Design review of a minibinder against acyl-CoA dehydrogenase

The target is acyl-CoA dehydrogenase from a Pseudomonadota bacterium.

Target sequence: MGSTAGKNWTEEDEKLLLETIDKWVENEVKPIAREYDQEDKYPHELVESMKDLGLFGATISPEYGGMGLPASVYAKVIIKVASVWMAPSGIFNSHLIMASAIERCGTDEQKTNWLPKMASGEFRGGIALTEPNAGTDLQAILTRADRNEQGYLLNGTKMWITNSMYGNCLLVLAKTDLKAKPAHKGMSAFLCQKNEGYEVSKKLKNWAIDPLTVVNSLWLINRYHPMHCLVVKREGVCSRC

Starting binder: SDELSAEDRQFLLQIYISALVMLYAARRQRRDDDDDDDRDRRKVRAFVRSYRAILTFFYNILRDNDD

Backbone model:
């Protein structure tokens, strides 16, 4: 049971963290929550304080600069924040799901290159699965990852992506083999930083701060820079020990 | 093979629990002022769709690596 999460966390550590979160919620989140939510304003100042609090590394292991919170402690943090305003919790939760995918299933190189920057909040991201024509049926996605000598060239459109407008990276689901059966065997997840091919095509009205529906994202990889993401195809997310 | 490892199951469960906790906490958020229920319902629906997609994706990826 020696998981990286929760190692060394004492009741005193938990109490100190939760008191710090309580003060932050009372002093910084509550005062702006209603106005910002009603006006769909993005909480840039809270993002900066979330970096300082370590929230972008909350569940990332200490090896990569995170706090490594046990699931029970992390749940208490989410409750305190989301009870006042869901958007900030969605911002770091979606990011931490991407980080968890990398930590659980990434290669050693991917973990070393990405997780420290995600823990500090230098990289802020999420998971890009949904498309205008493919909500929960991921078999119908149209985003393609076409192999070339430098890796993969991604083309497609994603929708309802937390952190797509003001973040700087995403884990993107795309098809590598249109004929695979079942279809998900022809899909992979790609670690992508924003580049010249990335474009947010439209900000949905009244959705700017909703962490799940903030913006439409449009990936245009026409002038493909060599910074396309490599995701090991046979692993996708996990190398299978 | 035909089963996920204990670690893979725990990973999926952690995602599922975080989603439920966020939904529960959001429902506790006060809506005493004449809030727009349609806006709240749209937010919940989008949230549920996103997390169902995330869980389905990881389940399929983790299951396929058994092969």
């Amino acid at each position: 049971m020696g998981s990286t999460a929760g190692k060394n966390w004492t009741e005193e550590d938990e109490k100190l963290l939760l008191e710090t979160i309580d003060k932050w919620v009372e002093n910084e989140v509550k005062p702006i929550a209603r106005e910002y939510d009603q006006e769909d304003k993005y909480p840039h100042e809270l993002v900066e304080s979330m970096k300082d609090l370590g929230l972008f590394g909350a569940t990332i292991s200490p090896e990569y600069g995170g706090m490594g919170l046990p699931a029970s402690v992390y749940a208490k943090v989410i409750i305190k924040v989301a009870s006042v305003w869901m958007a900030p919790s969605g911002i770091f939760n979606s990011h931490l799901i991407m980080a968890s995918a990398i930590e659980r299933c990434g290669t050693d190189e991917q973990k070393t290159n990405w997780l420290p920057k995600m823990a500090s909040g230098e990289f802020r991201g999420g998971i890009a699965l949904t498309e205008p024509n493919a909500g929960t049926d991921l078999q119908a996605i149209l985003t393609r990852a076409d192999r070339n000598e430098q890796g993969y060239l991604l083309n497609g459109t994603k929708m309802w992506i937390t952190n797509s407008m003001y973040g700087n990276c995403l884990l993107v689901l795309a098809k590598t083999d249109l004929k695979a059966k079942p279809a998900h065997k022809g899909m992979s997840a790609f670690l992508c930083q924003k580049n010249e091919g990335y474009e947010v095509s439209k900000k949905l009205k009244n959705w700017a701060i909703d962490p799940l529906t903030v913006v439409n994202s449009l990936w245009l990889i026409n002038r493909y820079h060599p910074m396309h993401c490599l995701v090991v195809k046979r692993e996708g997310v996990c190398s299978r020990c | 093979s035909d089963e996920l490892s204990a670690e893979d199951r725990q990973f999926l469960l952690q995602i599922y629990i975080s989603a439920l906790v966020m939904l529960y906490a959001a429902r506790r958020q006060r809506r005493d002022d004449d809030d727009d229920d349609d806006r709240d319902r749209r937010k919940v629906r989008a949230f549920v769709r996103s997390y169902r997609a995330i869980l389905t994706f990881f389940y399929n990826i983790l299951r396929d690596n058994d092969d």

All structures, and all judgments of whether binding rises, falls or holds, are computed rather than measured.

1. Binding is evaluated for D33N+K43V, which is predicted to help. The binder gives up salt bridges from Asp33 to target Arg34 and from Lys43 to target Asp37. Asn33 finds no lasting partner, while Val43 rests against target Asn206 and Ile209. The new packing may outweigh the lost charge pairs, though neither substitution is tested alone. Both carry forward.

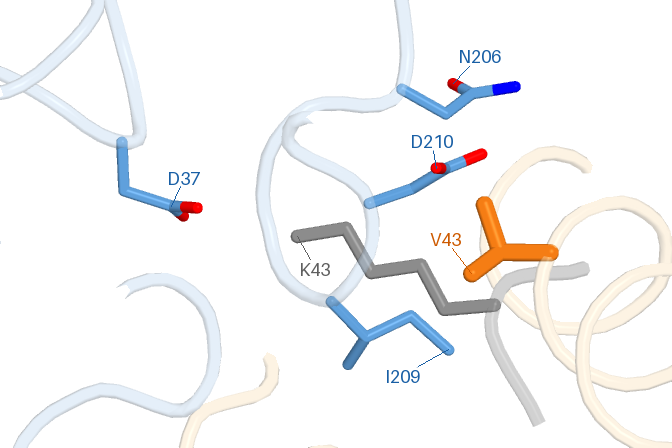
K43V beside target Asp37, Asn206 and Ile209, with the old side chain gray, the new one orange and target residues blue. Throughout, dashed lines are the polar contacts of just the one model drawn; the text goes by what most predictions agree on, which may be fewer bonds.

2. The change is F11E+V21Q+A53L+I61S, and the predicted hold on the target is far looser. The original side chains meet the target at Ser100 and Arg104 (Phe11), Ile78 and Ile79 (Val21), Leu129 and Leu138 (Ala53), and Cys105 (Ile61). The candidate cannot be placed reliably, perhaps because polar replacements suit these largely nonpolar surfaces poorly.

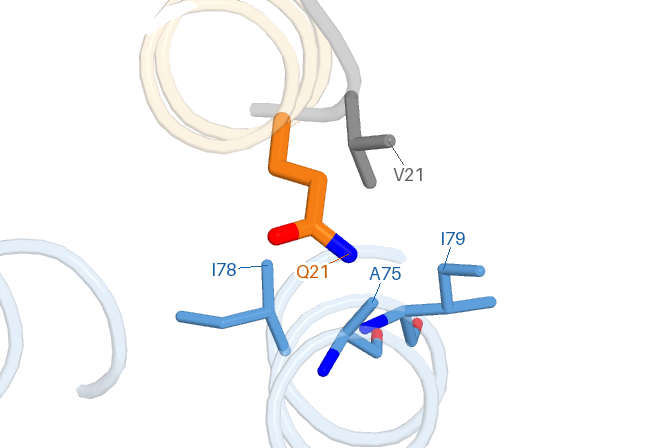
V21Q laid onto the earlier pose, near target Ala75, Ile78 and Ile79.

3. It would seem that F11Q+D66V leaves predicted affinity much lower. No dependable pose emerges. Binder Asp66 has no regular contact to lose, so suspicion falls on removing the Phe11 ring from target Ser100 and Arg104.

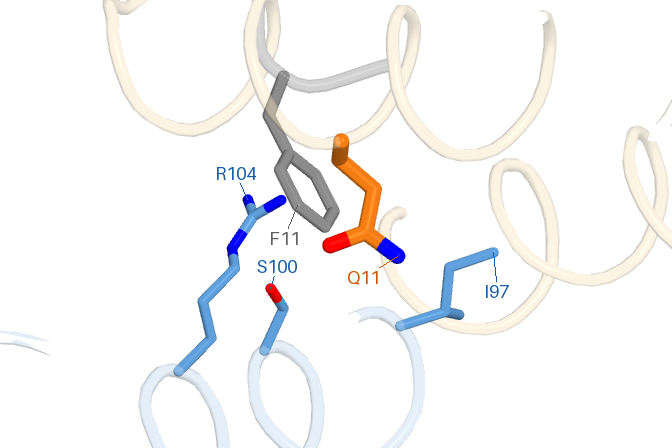
F11Q with target Ile97, Ser100 and Arg104.

4. R31N is modelled as a probable impairment. Neither side chain holds on to the target, yet the binder shifts, separating its Gln14 from target Ala71 and its Phe57 from target Ile127 and Leu129. Local contacts do not explain the movement.

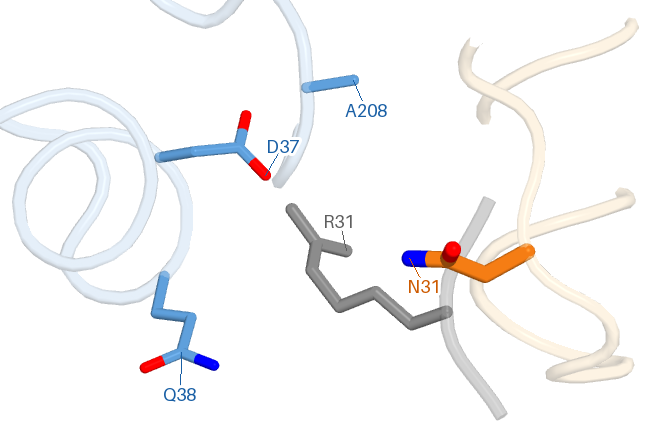
R31N with target Asp37, Gln38 and Ala208.

5. Given V21A, the binder is expected to bind better. Alanine keeps valine's contacts with target Ile78 and Ile79 and adds Ala75. The smaller side chain may let the first helix settle closer, since binder Phe11, Ile15 and Ser18 now reach target Ala101, Ile97 and Tyr74, respectively. V21A joins the best design so far.

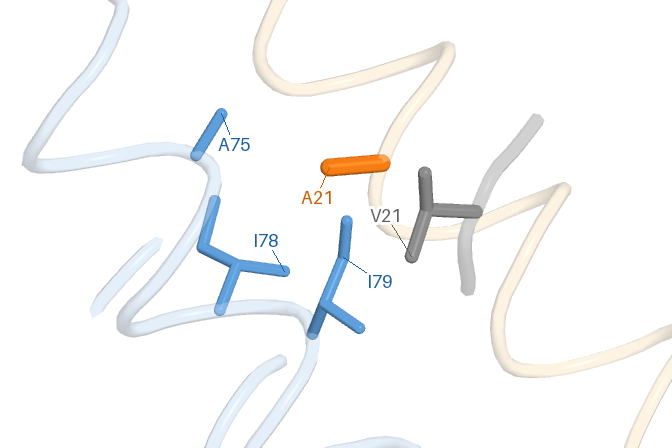
V21A with target Ala75, Ile78 and Ile79.

6. On evaluation, Q14A+I17E+A21S+L62F hurts predicted binding badly. Binder Ser21 retains only Ile79 of alanine's target partners, Ala14 just grazes target Ala71, and Glu17 loses isoleucine's light touch on target Ala71 and Ala75. The pose moves, and binder Phe62 meets target Arg104. Polar groups facing a nonpolar patch are a plausible cause, but the effects cannot be separated.

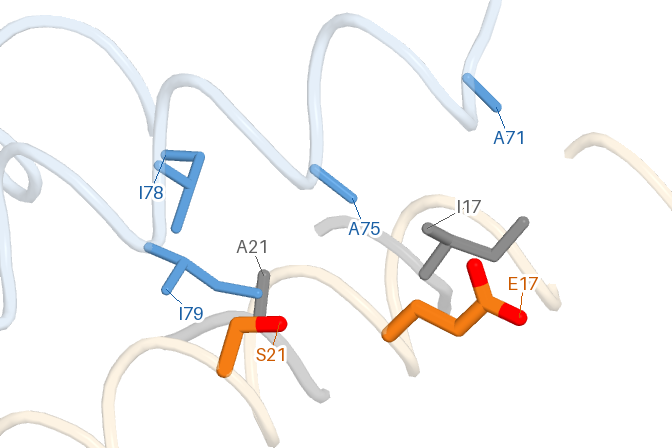
A21S and I17E with target Ala71, Ala75, Ile78 and Ile79.

7. With D8E+F58M, the computed hold is much looser. Binder Glu8 keeps the charge of Asp8 but loses its salt bridge to target Arg104, suggesting that length matters. Binder Met58 stays against target Ala101 but misses Ile127, which the ring reaches. Either loss could contribute.

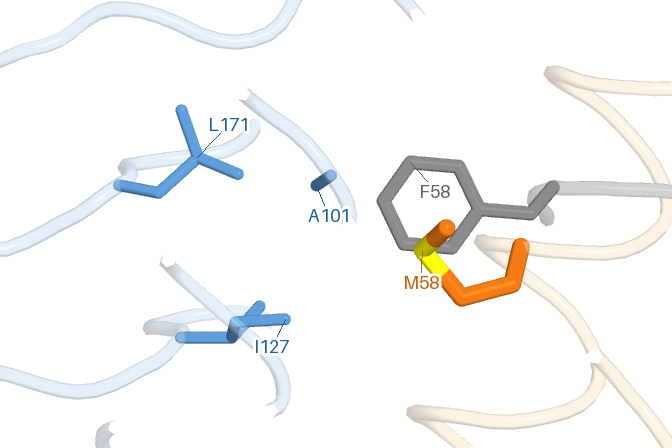
F58M with target Ala101, Ile127 and Leu171.

8. E7K+F11L+Y24T+F57L appears to leave modelled affinity far lower. It strips the binder of aromatic rings that meet the target around Ala101 (Phe11), at Ile79 (Tyr24), and at Leu138 and Leu173 (Phe57). It also puts a positive charge where binder Glu7 lies against target Arg104. Lost packing and repulsion are both possible, but there is no trustworthy pose to inspect.

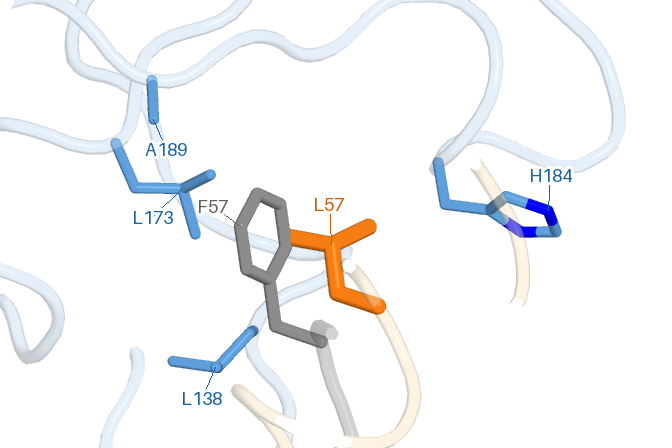
F57L with target Leu138, Leu173, His184 and Ala189.

9. D8Y+R49I+A53E+L62D is a probable severe impairment in the predictions. The binder loses the Asp8 that pairs with target Arg104 and the Arg49 that lies on target Thr136. Acids replace its Ala53 and Leu62, which skim mostly nonpolar target surface around Leu138 and Cys105. Burying those charges could be costly, though the bound arrangement is uncertain.

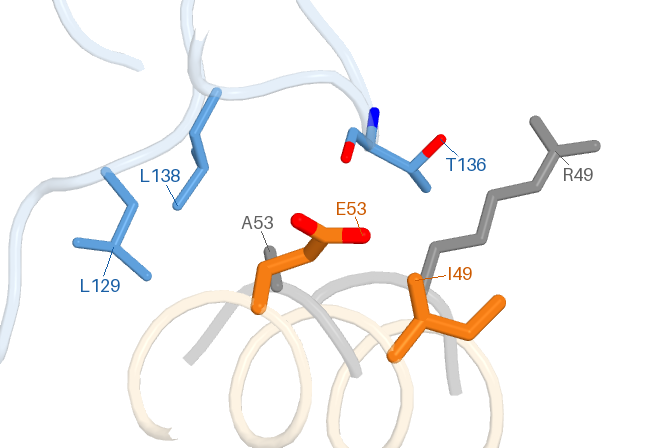
A53E and R49I with target Leu129, Thr136 and Leu138.

10. If given D64Y, the binder is predicted to bind worse. Its Asp64 hydrogen-bonds to target His184, whereas tyrosine only leans against that residue. The pose shifts and binder Asn65 leaves target Arg234. Bulk seems a poor exchange for a directional polar contact here.

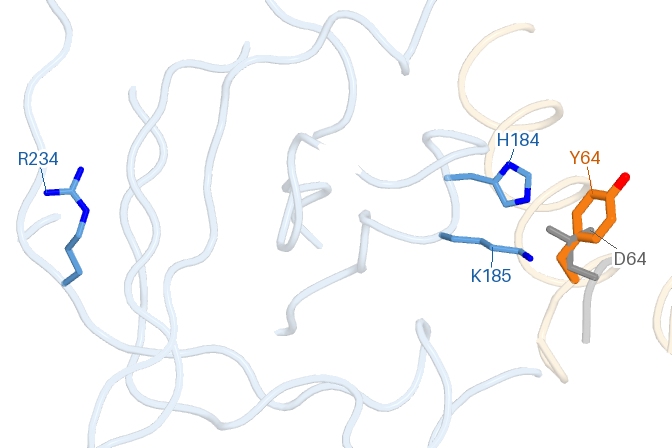
D64Y with target His184, Lys185 and Arg234.

11. Binding is computed for A46R, and the substitution helps. Arginine preserves alanine's contact with target Trp160 and adds a salt bridge to target Asp210. Its length probably lets it pack and reach the acid at once. This candidate becomes the best design so far.

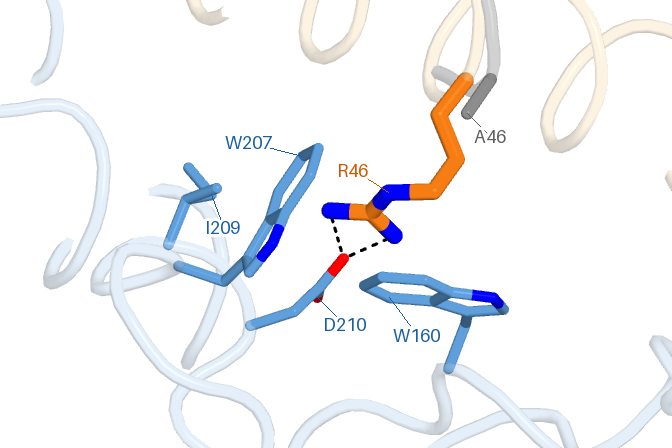
A46R with target Trp160, Trp207, Ile209 and Asp210.

12. The change is R39K, and the predicted hold is neither tighter nor looser. Arginine brushes target Asp37, while lysine lies against target Trp207. Binder Ile61 and Asn65 lose contacts around target Val232, possibly offsetting that gain. The candidate is set aside.

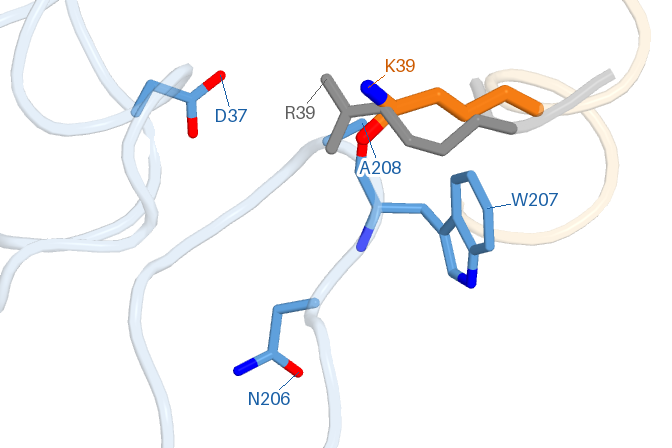
R39K with target Asp37, Asn206 and Trp207.

13. R42W would seem to leave computed affinity about where it is. A glancing contact with target Trp207 gives way to packing against target Trp160. The added aromatic surface brings no evident benefit, and the binder keeps Arg42.

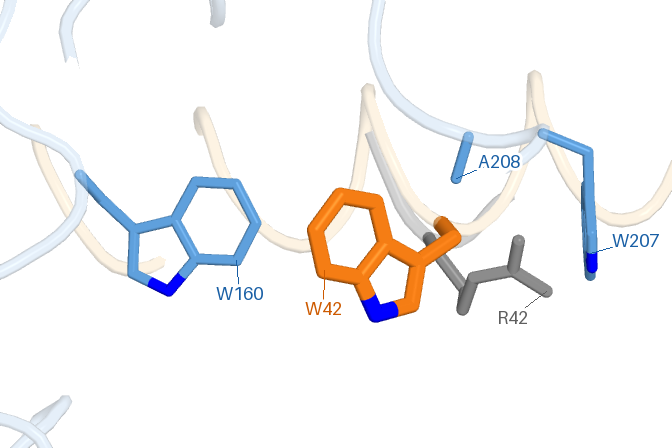
R42W with target Trp160, Trp207 and Ala208.

14. R30K is a probable wash in the predictions. Both side chains are positive and neither engages the target steadily, which fits the result. The binder retains Arg30.

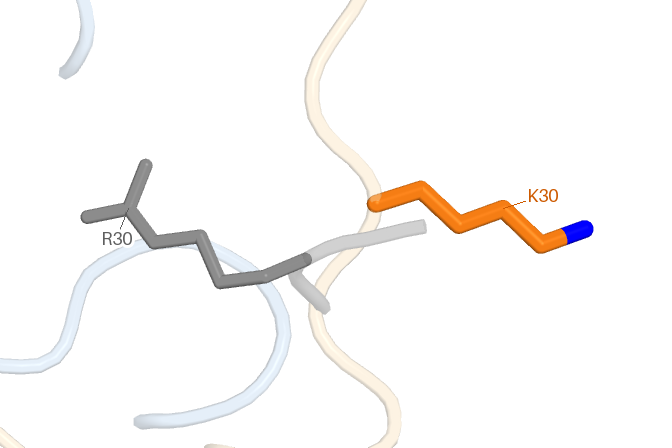
R30K, with the old binder laid onto the new pose and no target residue near enough to draw.

15. Given Q29L, the binder is expected to bind about as before. Glutamine's hydrogen bond to the backbone of target Val84 gives way to faint contacts with target Ala82, Ser83, Val84 and Met86. A new hydrogen bond from binder Gln14 to target Ser100 may compensate. Gln29 stays.

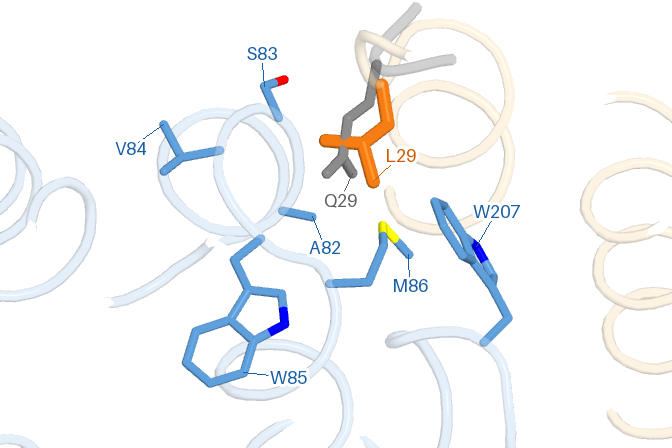
Q29L with target Ala82, Ser83, Val84 and Met86.

16. Evaluated together, Q14F+R39K+D40E+S50E help predicted binding. Where binder Gln14 meets only target Thr59, Phe14 also covers Tyr74, Leu96, Ile97 and Ser100, a mostly hydrophobic patch suited to a ring. Binder Lys39 replaces arginine's faint contact with a hydrogen bond to the backbone of target Asp37 and a salt bridge to target Asp40. At previously unengaged binder positions, Glu40 sits near the like charge of target Asp37, and Glu50 skims target Ser94, Ile127, Trp160 and Thr162. R39K alone is neutral in candidate 12 and the others are not isolated, so the credit belongs to the set, which is kept.

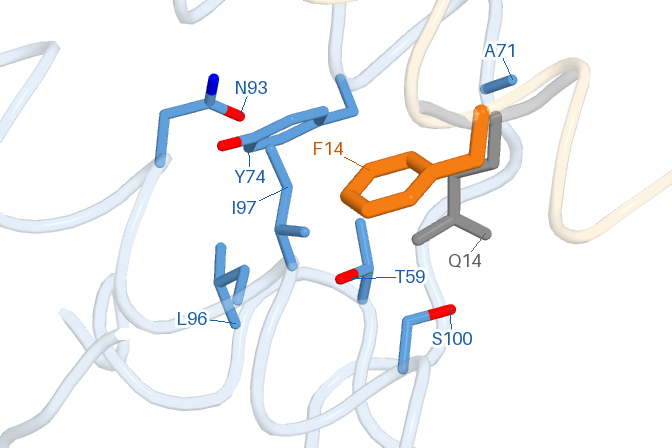
Q14F with target Thr59, Tyr74, Leu96, Ile97 and Ser100.

Candidate 16 is the best design overall. It carries Q14F+V21A+D33N+R39K+D40E+K43V+A46R+S50E and is predicted to bind far better than the start, with a confidently modelled interface.

Final binder: SDELSAEDRQFLLFIYISALAMLYAARRQRRDNDDDDDKERRVVRRFVREYRAILTFFYNILRDNDD

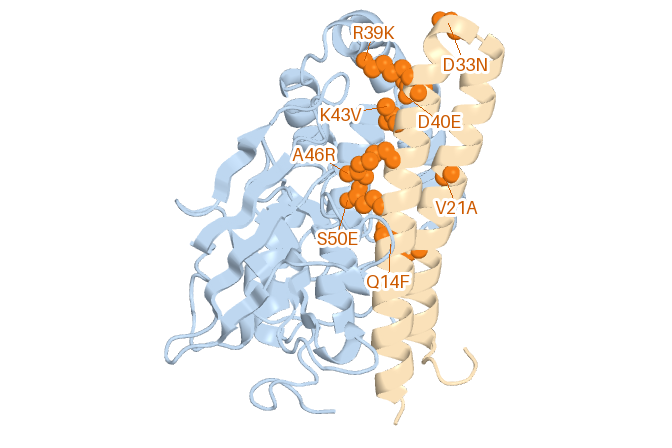
The final complex, with the target pale blue, the binder pale orange and side chains that differ from the start as orange spheres.

On the binder's first helix, the predictions favor a small nonpolar residue at 21, where alanine fits against target Ala75, Ile78 and Ile79. The favored design also sets Phe11 and Phe14 around target Ser100, Met22 on target Met86, Tyr24 on target Ile79, and the short acid Asp8 against target Arg104.

On the second helix, they favor a long basic Arg46 and a hydrogen-bonding Asp64 opposite target His184. In the final model, Arg46 lies on target Trp160 and bonds to its backbone rather than pairing with Asp210. Binder Val43 settles on target Met86, and binder Lys39 pairs with target Asp40. The binder's Phe47, Tyr51, Ile54, Phe57 and Phe58 supply broad hydrophobic packing, with Tyr51 also hydrogen-bonding to target Asn93 and Ser94, although positions 47, 51 and 54 are never varied.

The predictions argue against removing the binder's interface rings or putting polar side chains at its positions 17, 21, 53, 61 and 62, though that evidence comes entirely from combined substitutions. D64Y and R31N are each disfavored alone, and R31N warns that a residue without steady target contact is not always free to change.